Design review of an antibody Fv against a transthyretin-like protein

The target was a transthyretin-like family protein from Spiruromorpha nematodes, or possibly one domain of it.

Target sequence: MRKQSFEIHGQFMCGEKPLHRAAIELWDDERSLLKSIIYILMQRRGPNDAYLARTNTNEYGEFTINATYQSETKVNPYIYVYHRCDADELPISKSRPKFKLWRTFVVKIPEKYVYDGDQALQQFDLGVYNLQFQFAVNFFFLSNNVKLI

Starting Fv: VH: DVQLQESGPSLVKPSQTLSLTCSVTGDSISSDSWSWIRKFPGNRLEYMGYVFTPRRTHYNPSLKSRISITRDTSKNQYYLDLNSVTTEDTATYYCANLNKGYWGQGTLVTVSA VL: DIVLTQSPATLSVTPGNSVSLSCRASQSIEEYLHWYQQKSHESPRLLIKYATELESGIPSRFRGRGRGTRFRLSINSVETEDFGMYFCQQAYRLTRTFGGGTKLEIK

The two are predicted to dock like this:
């Protein structure tokens, strides 16, 4: 079993507003290469992926998330982000009106930021992103989970 | 318990650089953002800036040409440097973690010839 | 910059009475308003986050309300320990701004 460590930090804005309480989940992609490509293109978690960690952005829109994970092979970490930047304009479900849509996206962690042992030697700095950006195809998650708000 | 303590000179001459240290105990500075705020005579508070990582800082635009906030995680300290001070920079300077609501006791710095 | 206007500048009250302090923002800041108390020779003390969320250890006689541009801090049955300065602070932009304060003093 190999201990592998990685750390990511970044900052999310919604225009000029720091995006507070965006949810960031850290996962290991345990799929075959083809299935990994499909799920990344669909901005989705795989059904057998391993959950590693969770955090939320602070009042400055900043986050730091890390993990040490044991696996027989090299891990393929990614983050799954849930947020409500410009989400008040999204439709409300008629059948589940207490649930709100969250915008979501996936960011793969470059392999070079995954280190053997208990320490990430170099952290992946995602940078500063204005989450008003739009993909050609956007993805959503429906939830009433207070922890995501 | 988390404690923040400002240290540095209480008197600085105009045109010099004001340098202050914040010593933090009870929490690590390496994974959060740490700020400087000042209170002028007359009780006006001004946010000065914060440091998150060595490459990730934010400064109040009114101070951006004069201010630098840095940190030393091995000492668990972060620092304020304010260049080219004038008498208008006379204030009580606080270190703070605004995300968690932690504040230091404040230190009065007087800029006077 | 987001300007926060606090009123009144000074509020005189007899202990046991209730008061309400006002903070108005120059634009909507949603719920991103915090309230601080600062007594003489002390550091600011966070009372309320996000307009309404009372911080741990703060007496329940303190209550915050508001959203958007109009916010109030209420103190029910003022005690002698409550006298001092009260500041609002917005957390809607990276550049935080503070109100001018309300001095709560004994009548």
């Amino acid at each position: 079993m190999r201990k592998q460590s990685f750390e990511i930090h970044g900052q999310f804005m919604c225009g000029e507003k720091p995006l507070h309480r965006a949810a960031i989940e850290l996962w290991d992609d345990e799929r075959s290469l083809l299935k990994s490509i499909i799920y990344i293109l669909m901005q989705r978690r795989g059904p057998n992926d391993a959950y590693l960690a969770r955090t939320n952005t602070n009042e400055y829109g900043e986050f730091t998330i890390n993990a040490t994970y044991q696996s027989e092979t090299k891990v393929n970490p990614y983050i799954y982000v849930y947020h409500r930047c410009d989400a008040d304009e999204l439709p409300i479900s008629k059948s589940r009106p207490k649930f709100k849509l969250w915008r979501t996206f996936v960011v793969k962690i470059p392999e070079k930021y995954v280190y053997d042992g208990d320490q990430a030697l170099q952290q992946f700095d995602l940078g500063v992103y204005n989450l008003q950006f739009q993909f050609a195809v956007n993805f959503f998650f429906l939830s009433n989970n207070v922890k995501l708000i | 318990d988390v404690q923040l303590q400002e240290s540095g000179p209480s008197l600085v001459k105009p045109s010099q650089t004001l340098s202050l240290t914040c010593s933090v105990t009870g929490d690590s500075i390496s994974s959060d953002s740490w700020s400087w705020i000042r209170k002028f005579p007359g009780n006006r508070l001004e946010y000065m800036g914060y440091v998150f990582t060595p490459r990730r800082t934010h400064y109040n635009p009114s101070l951006k040409s004069r201010i630098s906030i840095t940190r030393d995680t091995s000492k668990n300290q972060y620092y304020l440097d304010l260049n080219s001070v004038t008498t208008e920079d006379t204030a009580t300077y606080y270190c703070a973690n605004l995300n968690k609501g932690y504040w230091g006791q404040g230190t009065l710095v007087t800029v006077s010839a | 910059d987001i300007v926060l206007t606090q009123s009144p500048a000074t509020l005189s009250v007899t202990p046991g009475n209730s008061v309400s302090l006002s903070c108005r923002a120059s634009q909507s800041i949603e719920e991103y308003l915090h309230w601080y108390q600062q007594k003489s020779h002390e550091s600011p003390r966070l009372l309320i986050k996000y307009a309404t969320e009372l911080e741990s250890g703060i007496p329940s006689r303190f209550r915050g309300r508001g959203r958007g541009t109009r916010f109030r801090l209420s103190i029910n049955s003022v005690e002698t320990e409550d006298f001092g300065m009260y500041f609002c602070q917005q957390a809607y932009r990276l550049t935080r701004t503070f109100g001018g304060g309300t001095k709560l003093e004994i009548k």

The site combined target strand residues H9, Q11, N58 and E62 through T64 with loops bearing E16, K17, P18, H20, E59 and Y60. Initially the heavy chain faced the strands, the light chain faced the charged loop residues, and both met at target Y60. Numbering runs sequentially along each chain and follows no antibody scheme. All structures and outcomes here were predicted by a model, and none came from experiment. Each candidate was built on the parent, meaning the best design up to that point.

1. Heavy-chain Y50→K + light-chain R93→D. The CDR-H2 tyrosine had hydrogen-bonded to target Q11 and E62 and rested against Y60 and E62, while the CDR-L3 arginine had formed a salt bridge with target E16. Predicted affinity after these swaps was sharply reduced, and the parent stayed. No reliable binding pose emerged. Losing the ring and placing an acid near target E16 were both plausible causes.

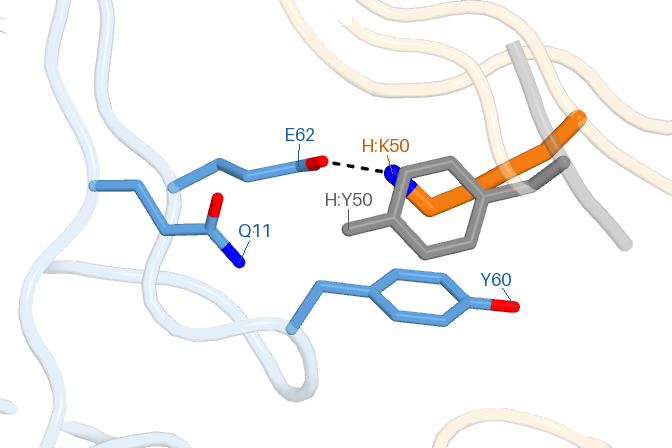
Heavy-chain Y50→K beside target Q11, Y60 and E62, with the old side chain gray, the new one orange and target residues blue. The close-ups each come from a single predicted structure, whose polar contacts are dashed; the text follows the consensus of the predictions, so the two can differ.

2. Heavy-chain S33→K + light-chain Y50→N. The CDR-H1 serine had touched target Y60 and hydrogen-bonded to E62, and the CDR-L2 tyrosine had engaged target H20 and E59 through packing and hydrogen bonds. When the pair was modeled, the complex was greatly destabilized, and neither swap was kept. The Fv could not be placed with confidence. Lysine may have crowded target Y60, and asparagine probably offered less surface than the ring it replaced.

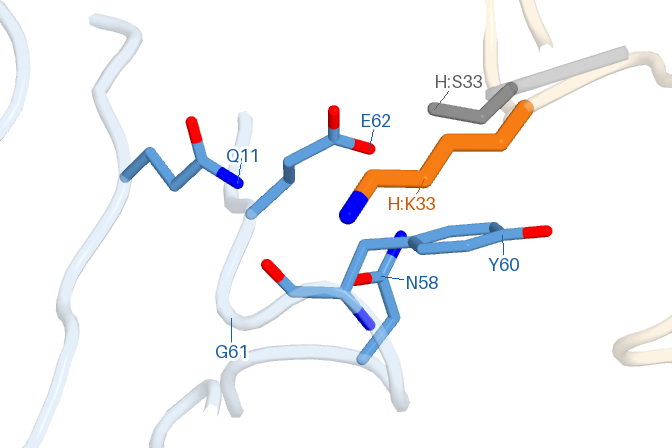
Heavy-chain S33→K laid onto the parent's pose, near target N58, Y60 and E62.

3. Heavy-chain F52→L + light-chain Y92→F. The CDR-H2 phenylalanine had lain against target H9 and E62, and the CDR-L3 tyrosine against target K17. Once the swaps were made, the predicted interaction was undermined, so the parent stood. The pose was too uncertain to show which of these conservative changes mattered, or why.

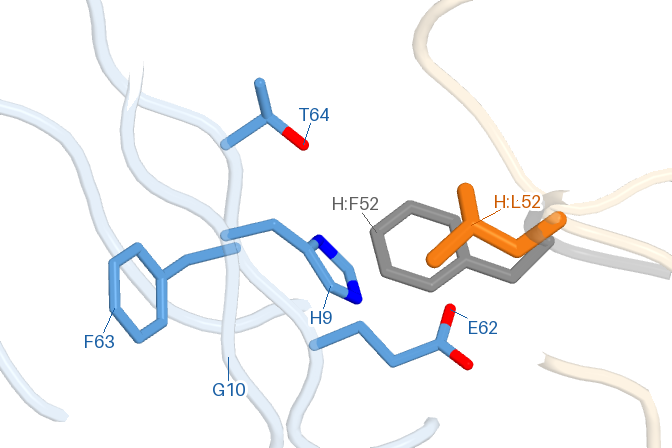
Heavy-chain F52→L with target H9, E62, F63 and T64.

4. Heavy-chain Y50→W + light-chain R93→M. The tyrosine had contacted target Q11, Y60 and E62, and the arginine had paired with target E16. Relative to the parent, the swaps seemed to strongly disfavor complex formation in the model, and both were dropped. Without a dependable pose, only chemistry suggested a reason: tryptophan was bulkier and lacked the hydrogen-bonding hydroxyl, while methionine could not form a salt bridge.

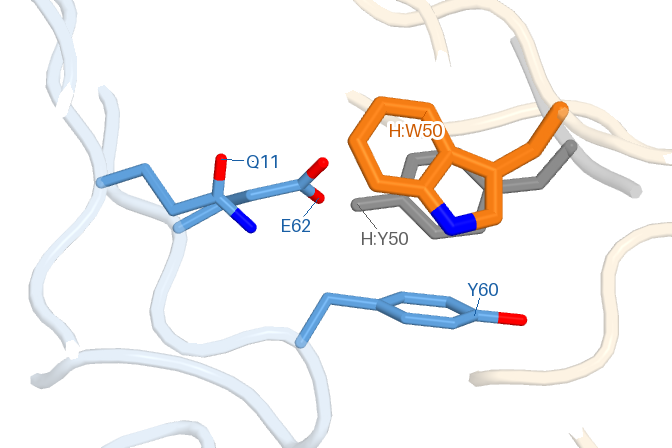
Heavy-chain Y50→W with target Q11, Y60 and E62.

5. Heavy-chain N99→D + light-chain L94→M. The CDR-H3 asparagine had touched target N58 and Y60, and the CDR-L3 leucine had nestled among target M13, P18 and Y60. The variant was predicted to bind about as well as the parent and was not adopted. Methionine kept the leucine's partners, as suited a similarly hydrophobic residue. Aspartate sat near the like charge of target E59, and heavy-chain S35 lost its hydrogen bond to target Y60, with no evident net cost.

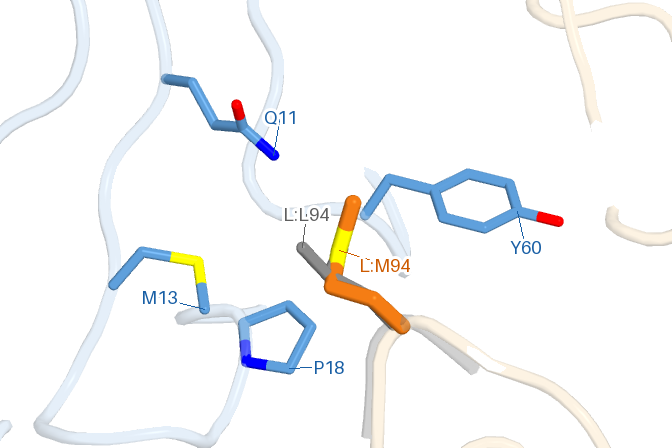
Light-chain L94→M with target M13, P18 and Y60.

6. Heavy-chain S33→A + S35→D. In CDR-H1, S33 had touched target Y60 and hydrogen-bonded to E62, while S35 had hydrogen-bonded to target Y60. In a word, the prediction was better, and this candidate became the parent. Alanine kept only the Y60 contact, and aspartate both hydrogen-bonded to that tyrosine and packed against it. Heavy-chain F52 also traded target H9 for F63 and T64. A carboxylate may have made a stronger partner for the tyrosine hydroxyl, although neither swap was tested alone.

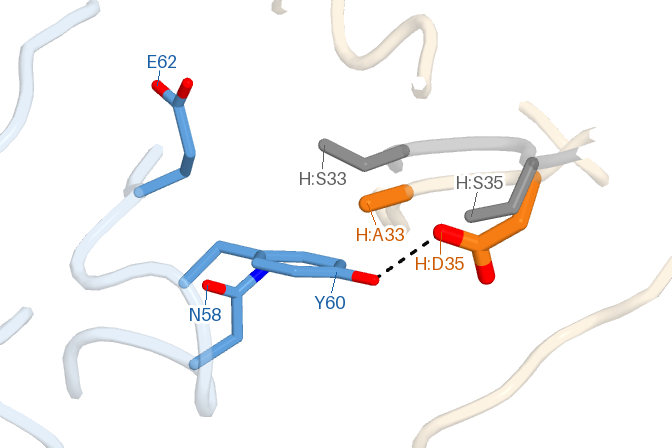
Heavy-chain S33→A + S35→D with target N58, Y60 and E62.

7. Heavy-chain F52→G + light-chain R96→S. The phenylalanine had covered target E62, F63 and T64, and the CDR-L3 arginine had touched target Y60 and hydrogen-bonded to the E59 backbone. Computed affinity afterward was essentially unchanged, and the parent remained. Glycine only grazed target E62, and serine made no lasting contact. New packing by heavy-chain P54 against target H9, and by heavy-chain R56 against target Q11 and V128, may have compensated.

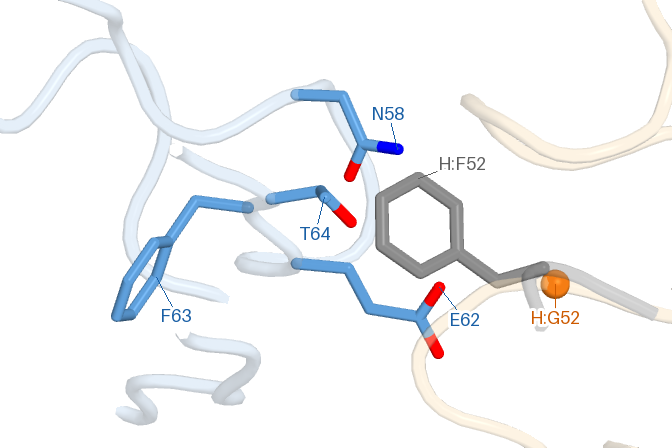
Heavy-chain F52→G with target E62, F63 and T64.

8. Light-chain Y92→L + R96→L. The tyrosine had leaned on target K17, and the arginine had engaged target Y60 and the E59 backbone. When the two leucines were modeled, the complex was destabilized, and they were discarded. They still reached K17 and Y60 respectively, but the backbone hydrogen bond disappeared, as did the one from light-chain Y50 to target E59. Light-chain Y32 and R93 also lost packing with target K17 and E16. Since candidate 7 had tolerated losing R96, these wider disturbances seemed the likelier cause.

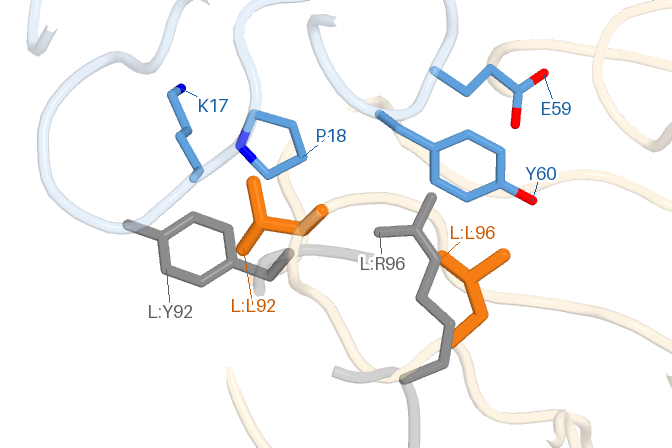
Light-chain Y92→L + R96→L with target K17, P18, E59 and Y60.

9. Heavy-chain R56→S + L98→E. The CDR-H2 arginine had formed salt bridges with target E62 and D125, hydrogen-bonded to Q11 and touched G10. The CDR-H3 leucine had only brushed target Y60. Once both swaps were made, the predicted interaction was strengthened, and they were carried forward. Serine hydrogen-bonded to target E62, glutamate stayed at the margin, and heavy-chain F52 regained target H9. Light-chain K49 and Y50 gained packing with target E59. The Fv may have settled more closely, but the swapped residues' own contacts did not explain the gain.

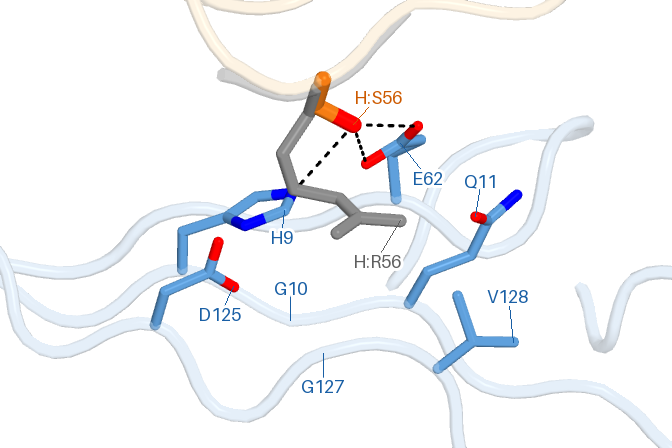
Heavy-chain R56→S with target H9, Q11, E62 and D125.

10. Heavy-chain A33→Q + light-chain R93→K. The alanine had rested on target Y60, and the arginine had both packed and paired with target E16. Relative to the parent, these swaps were predicted to strongly disfavor complex formation, and neither was retained. Glutamine added a hydrogen bond to target N58, and lysine kept the salt bridge without the packing. Target Y60 gained a hydrogen bond with heavy-chain E98 but lost those with heavy-chain D35 and Y47. The longer glutamine may have disturbed the seating of Y60, though the reduced E16 contact could also have contributed.

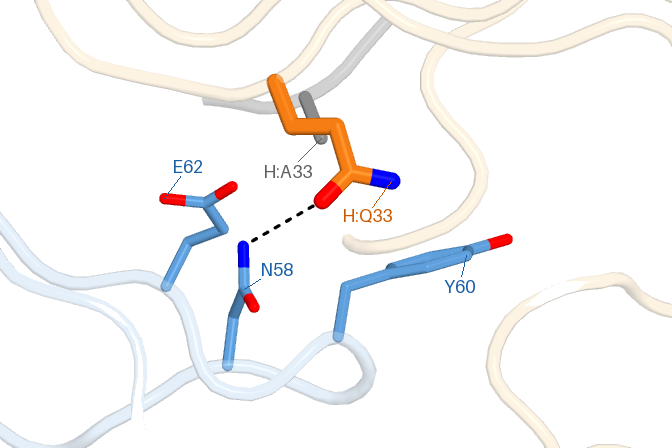
Heavy-chain A33→Q with target N58, Y60 and E62.

11. Heavy-chain R55→K + light-chain Y50→W. The CDR-H2 arginine had scarcely reached target D125, whereas the tyrosine had packed against and hydrogen-bonded to target H20 and E59. This variant was predicted to bind better and became the parent. Lysine had no consistent partner, and tryptophan lay against H20 and E59 without the hydrogen bonds. A broader aromatic face was the likelier explanation, although its effect was not isolated.

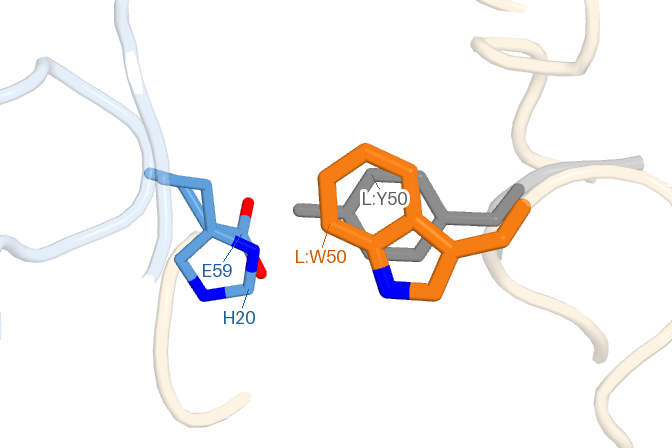
Light-chain Y50→W with target H20 and E59.

12. Heavy-chain N99→S + light-chain R96→H. The asparagine had contacted target N58 and E59 and hydrogen-bonded to the latter's backbone. The arginine had formed a salt bridge with target E59 and touched Y60. The short verdict from the model was far worse, leaving the parent in place. Serine hardly reached its neighbors, and histidine kept only Y60. Target E59 had lost both partners and now lay near the negative heavy-chain E98, which probably outweighed its new hydrogen bond with light-chain H34.

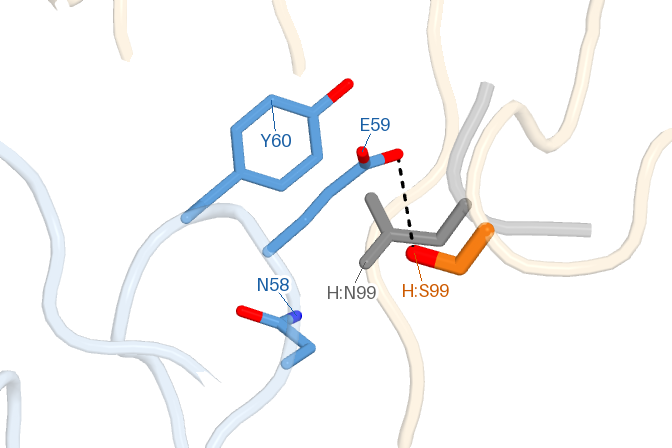
Heavy-chain N99→S with target N58, E59 and Y60.

13. Light-chain Y32→W + Y92→F. Both tyrosines, in CDR-L1 and CDR-L3, had lain against target K17. Predicted affinity after the swaps was about the same, so the parent was kept. Both new rings retained K17, suggesting that the hydroxyls were dispensable. Tryptophan also reached target P18 and H20, without a net benefit.

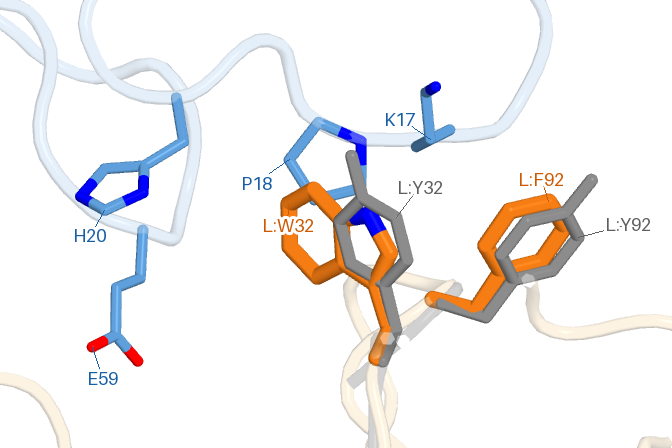
Light-chain Y32→W + Y92→F with target K17, P18 and H20.

14. Heavy-chain F52→V + E98→L. The phenylalanine had spanned target H9, E62, F63 and T64, while the glutamate had only skimmed target E59 and Y60. When this pair was modeled, the complex was destabilized, and it was set aside. Valine touched only E62, and leucine remained peripheral. Target Y60 lost its packing with heavy-chain D35 and its hydrogen bond with heavy-chain Y47. Because glycine had been tolerated at position 52, losing the ring was an incomplete explanation, and the looser hold on Y60 may have mattered too.

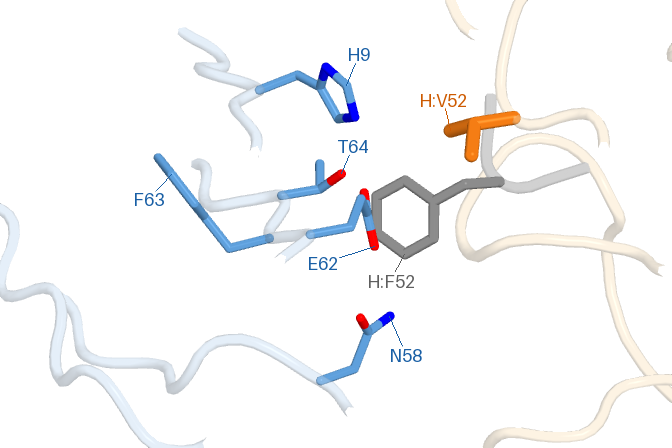
Heavy-chain F52→V with target H9, E62, F63 and T64.

Candidate 11 was the best overall, predicted to bind far better than the starting Fv and with a confidently modeled interface. It carried heavy-chain S33→A + S35→D + R55→K + R56→S + L98→E and light-chain Y50→W.

Final Fv: VH: DVQLQESGPSLVKPSQTLSLTCSVTGDSISSDAWDWIRKFPGNRLEYMGYVFTPKSTHYNPSLKSRISITRDTSKNQYYLDLNSVTTEDTATYYCANENKGYWGQGTLVTVSA VL: DIVLTQSPATLSVTPGNSVSLSCRASQSIEEYLHWYQQKSHESPRLLIKWATELESGIPSRFRGRGRGTRFRLSINSVETEDFGMYFCQQAYRLTRTFGGGTKLEIK

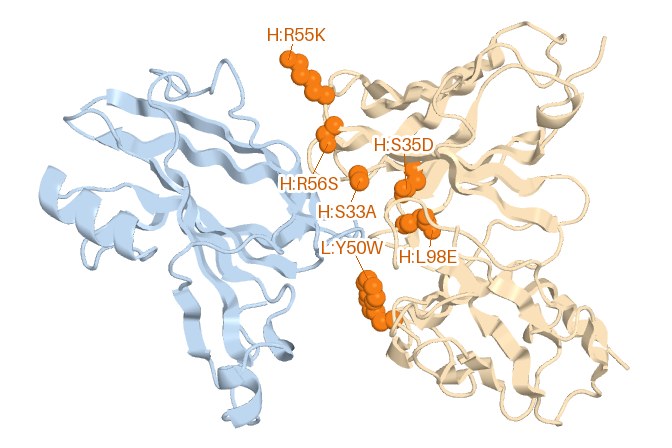
The whole final complex, with the target pale blue, the binder pale orange and side chains that differ from the start as orange spheres.

The predictions favored a binder that enclosed target Y60, with a small residue at heavy-chain 33, hydrogen bonds from heavy-chain D35 and framework Y47, and packing from heavy-chain Y50 and a hydrophobic light-chain 94. Along the target strands, the favored arrangement used heavy-chain Y50 and S56 for hydrogen bonds and F52 and T53 for packing. Target E59 was best served by heavy-chain N99, positive light-chain K49 and R96, and a broad ring at light-chain 50 that also covered target H20. Aromatics at light-chain 32 and 92 and the acidic light-chain E30 suited target K17, while light-chain R93 paired with target E16.

The predictions argued against long side chains at heavy-chain 33, leucine or valine at heavy-chain 52, replacing heavy-chain Y50 or light-chain R93, and removing heavy-chain N99 and light-chain R96 together. Each caution rested on paired swaps, so blame for any single position remained an inference.